The target is a DUF2383 domain-containing protein from Thermodesulfobacteriota.

Target sequence: MPEPRRPKSYATGTAPAESAARAERPISTAQMDTSEIIDKLSDLAQLDVDAFHAYGQAIDSVEEMDLRSHLERYQSDHERHYVELSRIIREHGGNPPEFSRDFKGYLIAGFTSLRSAMGTKGALKAMKTNEEMTNRKYSQASGDMRFPVALRSILERFYGDEKTHLSWIEQTLNRIS

Starting binder sequence: DRIFRLFLQFLREFFREFRAFLRDARRRGIDFDYNDDDYSDEARRYRREFRRYLRIGEFLFSLFRNLFLDD

Structure prediction before any mutation:
């Protein structure tokens, strides 16, 4: 049994005896330590913050109400992911990234200039690129067996959302091409 | 061609910010090139931001492909 170091809702401390939890991972006998969990979840949280702000720029550049509605829903998913990841990070004793757009303000300003030149199709291509990144990172994280099972389950659900976002963007780009 | 020039401008802004970040990290004694033993909250934040810059660079490369090479 790993000694619970914090609330046990998703940490290995709620798992069965330490030997049983480790037997499930024959190549690695160690779970991801608290510091690594904080770092990896913080990277994902920052990814969701960046995606949220990127969606804001795309929404501003897209006039069709049906397209805007989908983009707003996906933007909201990234905010929800951030909120949940931030809660988990704090429960592990970490400090989640800020939701602010400080350095990201420079990226948003540069993206806004590109967005105004790209039109609806270009904005969707930029969001496709963003969601390809989110899909890759969430696929890697949700498949990392060193995460406690409860955390992996959460990451798998978030990955499902990212797959939905990318699928819709790709279908939409094919339709308007 | 206008979109390409705007992309280059965006790229210049990104590297300007990245260089400024690296200078600030150096002033604070934070090193990204070696296995760093500094586990402070400050060092952790800088390492996270460094990884974010790398991720944004990867995004920019992919965006370039999607805007200018893929049709």
């Amino acid at each position: 049994m790993p000694e619970p170091r914090r609330p046990k809702s998703y940490a290995t401390g709620t798992a069965p005896a330490e030997s049983a939890a480790r037997a499930e991972r024959p190549i690695s006998t160690a779970q991801m330590d608290t510091s690594e969990i904080i770092d990896k979840l913080s990277d994902l949280a920052q990814l969701d913050v960046d995606a949220f702000h990127a969606y804001g720029q795309a929404i501003d550049s897209v006039e069709e109400m049906d397209l805007r509605s989908h983009l707003e829903r996906y933007q909201s998913d990234h905010e929800r992911h951030y909120v949940e990841l931030s809660r988990i990070i704090r429960e592990h004793g970490g400090n989640p990234p800020e939701f602010s757009r400080d350095f990201k303000g420079y990226l948003i300003a540069g993206f806004t200039s590109l967005r105004s030149a790209m039109g609806t199709k270009g904005a969707l291509k930029a969001m496709k690129t963003n969601e390809e990144m989110t899909n890759r990172k969430y696929s890697q994280a949700s498949g990392d067996m060193r995460f406690p099972v409860a955390l992996r389950s959460i990451l798998e659900r978030f990955y499902g959302d990212e797959k939905t976002h990318l699928s819709w963007i790709e279908q939409t780009l094919n339709r308007i091409s | 061609d206008r979109i390409f020039r705007l992309f280059l401008q965006f790229l210049r802004e990104f590297f300007r910010e990245f260089r400024a970040f690296l200078r600030d990290a150096r002033r604070r004694g934070i090193d990204f090139d070696y296995n760093d033993d500094d586990y402070s909250d400050e060092a952790r934040r800088y390492r996270r931001e460094f990884r974010r810059y790398l991720r944004i660079g990867e995004f920019l490369f992919s965006l370039f492909r999607n805007l200018f090479l893929d049709d």

All structures and outcomes here are predicted by a model, and none has been measured.

The first variant, R51L, is much less likely to bind than the starting design, by the model. On the binder's second helix, R51 forms a salt bridge with target D43, whereas leucine finds no lasting partner. Binder R48 and R55 gain salt bridges and R44 loses one, but this reshuffling apparently cannot replace a positive charge at position 51.

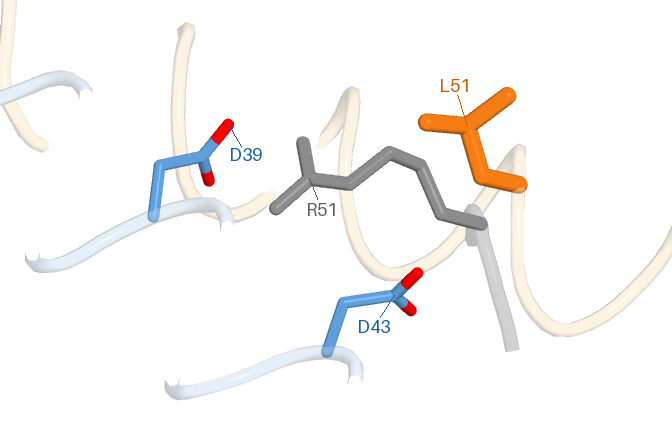
R51L near target D39 and D43, with the old side chain in gray, the new one in orange and target residues in blue. Throughout, dashed lines are the polar contacts of just the one model drawn; the text counts only contacts that most of the models share.

L63Y makes predicted binding much less likely than for the parent sequence, the best design so far. Binder L63, on the second helix, rests against target A126 and T129. Tyrosine leaves A126 and hydrogen bonds to the backbone of target F111 and R115, while binder F10 loses target L107. The larger ring may disturb the surrounding packing.

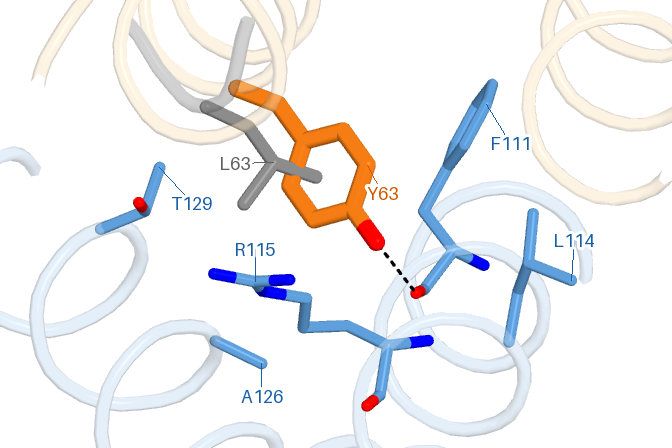
L63Y with target F111, R115, A126 and T129.

The model rates R16K+F59H much less likely to bind. Binder position 16 has no stable contact either way. On the second helix, histidine keeps F59's contacts with target T129 and N130 and adds F111. Partly burying a more polar ring could be costly, though the two substitutions are not tested separately.

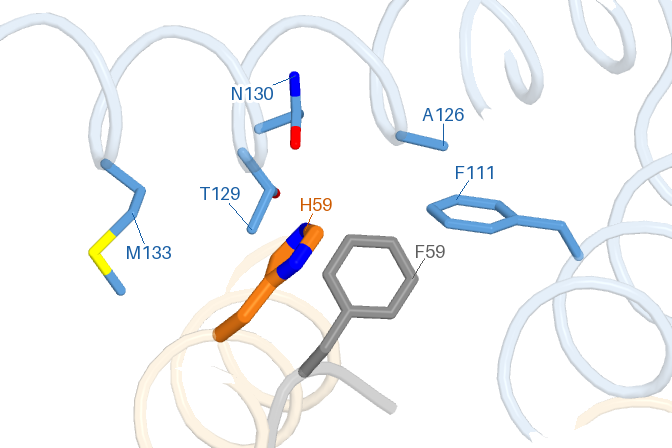
F59H with target F111, T129, N130 and M133.

With R48N+E58S, binding is predicted to be less likely. Binder R48 hydrogen bonds to target S42, and binder E58 lies against target M133 while pairing with R136. The shorter, neutral replacements only graze the target, so either loss on the second helix could be responsible.

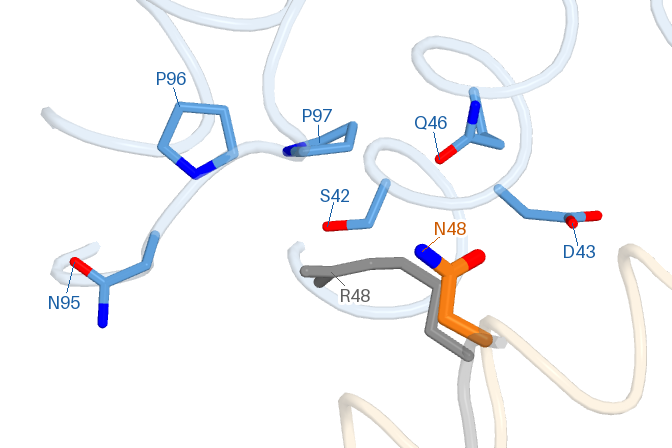
R48N with target S42, D43, Q46 and P97.

Y53K+E58P is much less likely to bind, according to the model. In the parent sequence, Y53 touches target F103 and E58 meets target M133 and R136. The variant cannot be placed reliably, so its contacts are unknown. Proline may disrupt the second helix, and losing the aromatic ring may also matter.

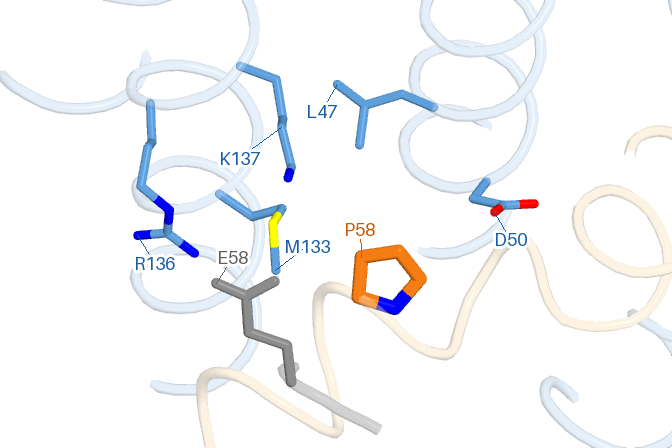
E58P, overlaid on the parent's pose, with target M133, R136 and K137.

For R55V+F59T, the computed likelihood of binding falls. Binder R55 pairs with target D50 and lies along L47, M133 and K137, of which valine keeps only M133. Threonine at 59 meets target I108 instead of T129 and N130, and the binder shifts. The larger side chains plausibly help seat the second helix.

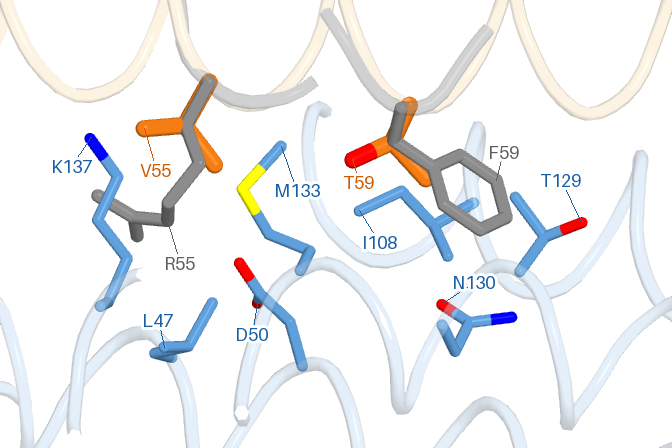
R55V+F59T with target D50, I108, T129, N130 and M133.

N66L leaves the binder less likely to bind in the model. Near the end of the second helix, it trades a hydrogen bond to target T129 for packing against K125, and binder I3, F10 and L63 each lose a contact. This suggests that position 66 benefits from a hydrogen-bonding side chain.

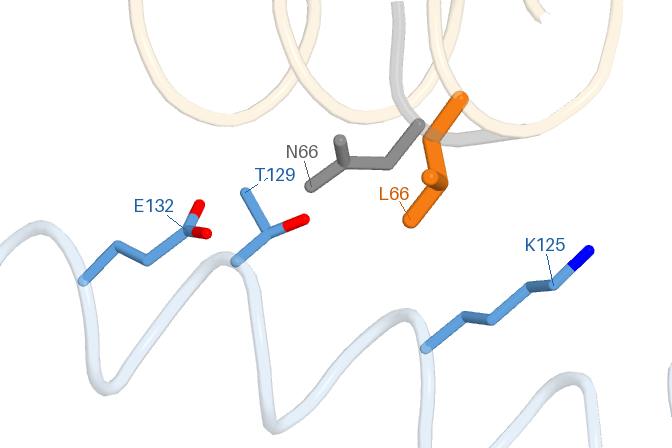
N66L with target K125, T129 and E132.

E13A makes binding more likely, by the model. On the first helix, E13 has no consistent partner, but alanine packs against target Y106. Binder E17 also gains a hydrogen bond to Y106 and contacts with target K104 and L107. A small, helix-favoring residue may let this stretch settle closer. The variant becomes the parent sequence.

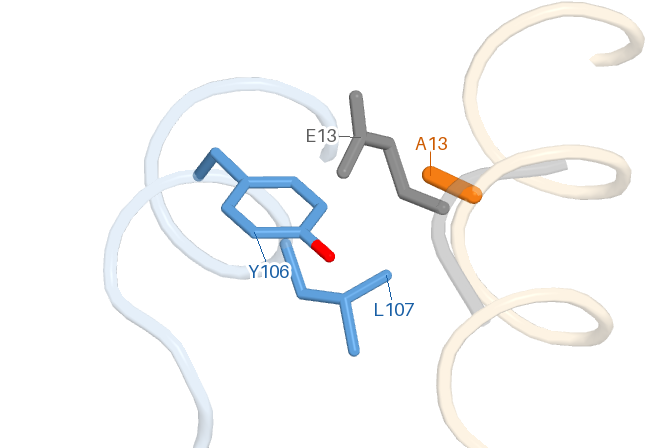
E13A with target Y106 and L107.

Adding F14H+N66R gives a variant predicted to be more likely to bind. On the first helix, F14 only brushes target L107 in the parent, whereas histidine packs against target Y106 and hydrogen bonds to it, as binder E17 gives up its own bond there. Arginine at 66 keeps the hydrogen bond to target T129, lies along K125 and K128, and forms a salt bridge with E132, which may offset the like charge of K128. Either substitution could account for the gain, and both join E13A in the parent sequence.

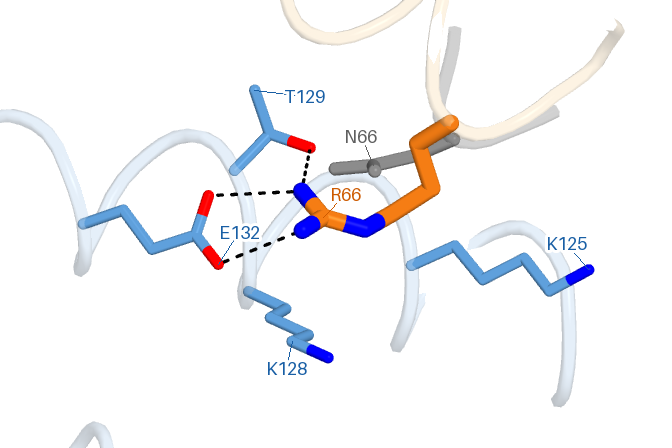
N66R with target K125, K128, T129 and E132.

R52L sharply lowers the modelled likelihood of binding. From the second helix, R52 touches target Q46, pairs with D50 and hydrogen bonds to the D102 backbone, despite the nearby positive charge of K104. Leucine can form neither polar bond, a plausible cause, although the model finds no dependable placement for this variant.

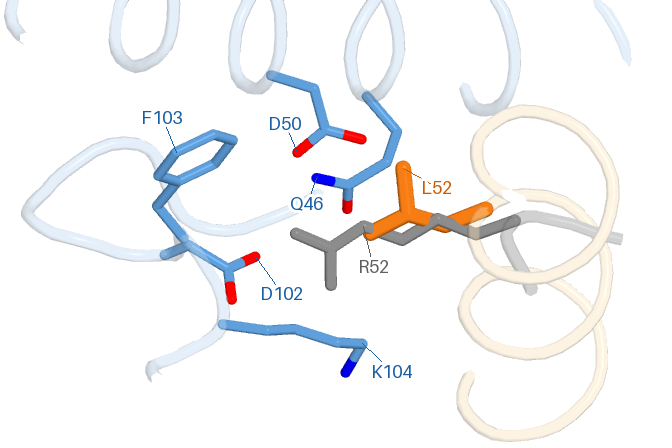
R52L, overlaid on the parent's pose, with target Q46, D50, D102 and K104.

R2L+E58Q comes out of the prediction much less likely to bind. In the parent sequence, R2 at the start of the first helix just skims target S116, and E58 now only skims target M133. The variant's position is uncertain, and such light contacts do not explain the drop.

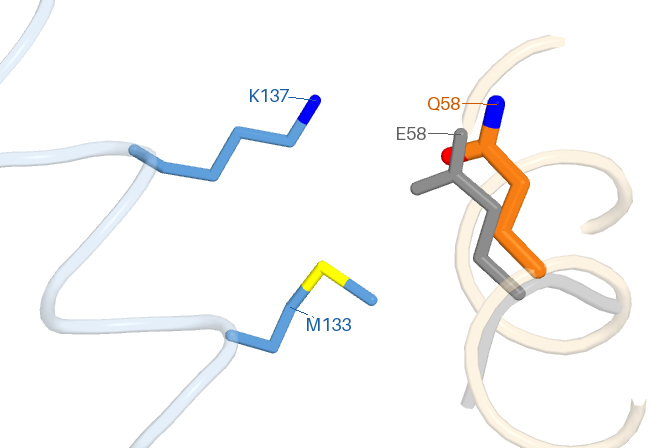
E58Q, overlaid on the parent's pose, with target M133 and K137.

With I3L, the model finds binding much less likely. Binder I3 sits against target A117 and M118, while the leucine variant has no trustworthy pose. The two side chains match in size and differ in branching, so shape may matter at this end of the first helix.

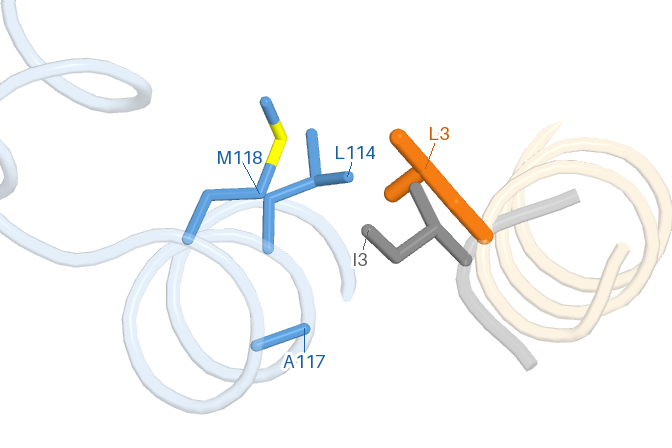
I3L, overlaid on the parent's pose, with target L114, A117 and M118.

F10L+R23A is about as likely to bind as the parent sequence, by the model. On the first helix, leucine retains F10's contacts with target Y106, L107 and G110, though both it and binder F7 lose target L114. Binder position 23 has no regular partner before or after. A smaller hydrophobic residue seems tolerable at 10, but neither substitution is kept.

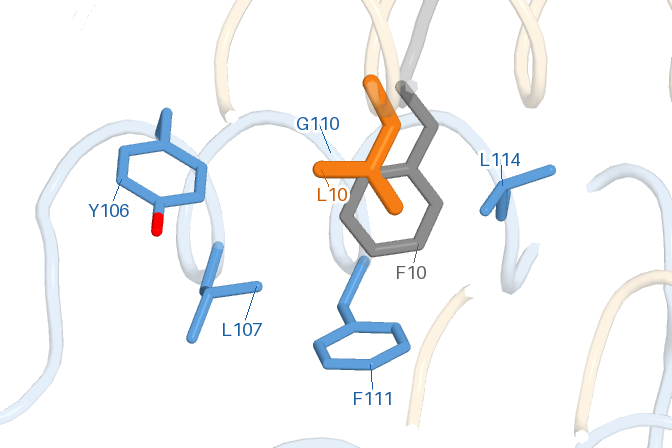
F10L with target Y106, L107, G110 and L114.

Predicted binding becomes much less likely with L6A+R66Q. On the first helix, alanine touches target L114 where leucine touched S113. Glutamine at 66 still hydrogen bonds to target T129 and adds bonds to R115 and the K125 backbone, but loses the E132 salt bridge. Binder A13 and R44 also lose contacts. The missing charge, the smaller residue at 6, or both may be to blame.

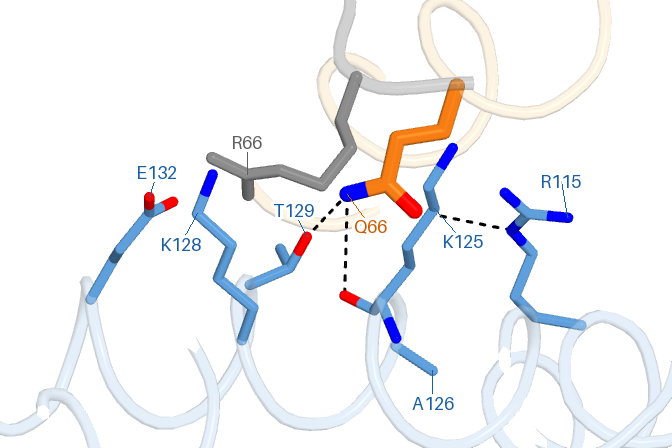
R66Q with target R115, K125, T129 and E132.

E17H leaves the computed likelihood of binding essentially unchanged. Both side chains rest on target Y106 from the first helix, suggesting that the negative charge is dispensable here. The parent sequence is retained.

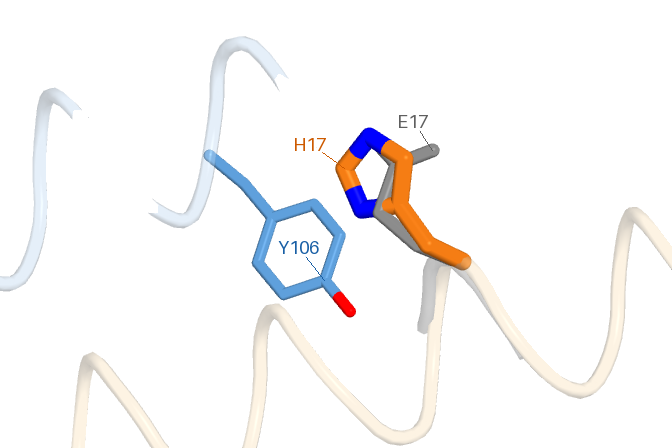
E17H with target Y106.

Q9R is much less likely to bind, the model predicts. Neither side chain on the first helix holds a contact with the target, so there is no direct explanation. Elsewhere, binder R52 gains target F103, but binder I3, R44 and E49 lose target M118, I38 and K104, respectively.

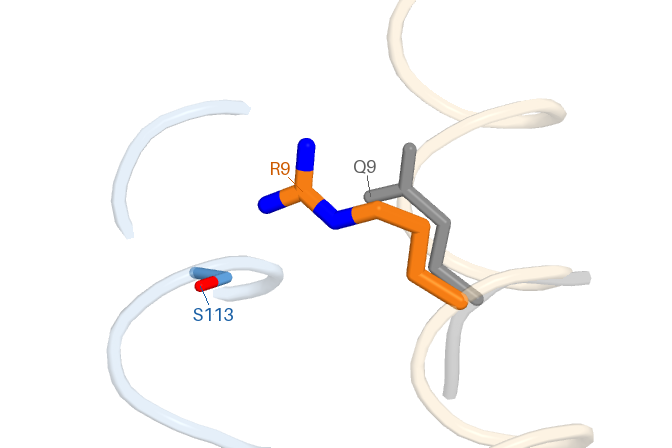
Q9R with target S113.

For R52N, the model makes binding much less likely. Asparagine still touches target Q46 but loses the D50 salt bridge and the hydrogen bond to the D102 backbone. New hydrogen bonds from binder R48 do not appear to compensate. Together with R52L, this suggests that the site needs arginine's reach and charge.

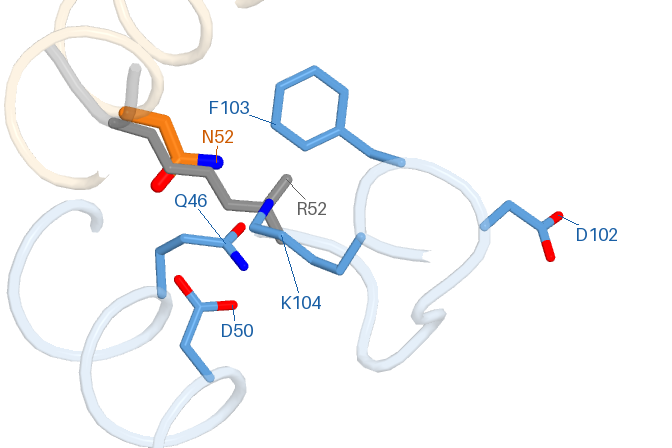
R52N with target Q46, D50, D102 and K104.

The best design carries E13A+F14H+N66R. By the model, it is much more likely to bind than the starting design, and its interface is predicted with confidence.

Final binder sequence: DRIFRLFLQFLRAHFREFRAFLRDARRRGIDFDYNDDDYSDEARRYRREFRRYLRIGEFLFSLFRRLFLDD

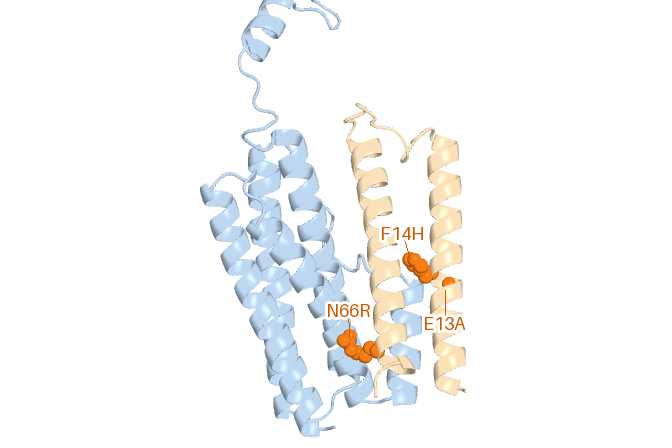
The final complex, with the target in pale blue, the binder in pale orange and the substituted side chains as orange spheres.

Against this target, the predictions favor arginines on the second helix facing the acidic residues: binder R44 with target D39, R51 with D43, and R52 and R55 with D50. Single substitutions support this most directly at 51 and 52. Farther along, they favor hydrophobic F59 and L63 beside target T129, followed by an arginine at 66 that reaches both T129 and E132.

On the first helix, the predictions favor hydrophobic residues at 3, 6, 7 and 10 along the target stretch from Y106 to M118, with isoleucine preferred to leucine at 3. Around target Y106, they favor alanine at binder position 13 and, in combination with R66, histidine at 14. Binder positions 10 and 17 allow some latitude.

The predictions argue against removing the interface arginines, placing tyrosine at 63 or placing leucine at 66. Polar residues at 59 and replacements for E58 are also suspect, though they are tested only in pairs. Even a position without a target contact can be sensitive, as Q9R shows.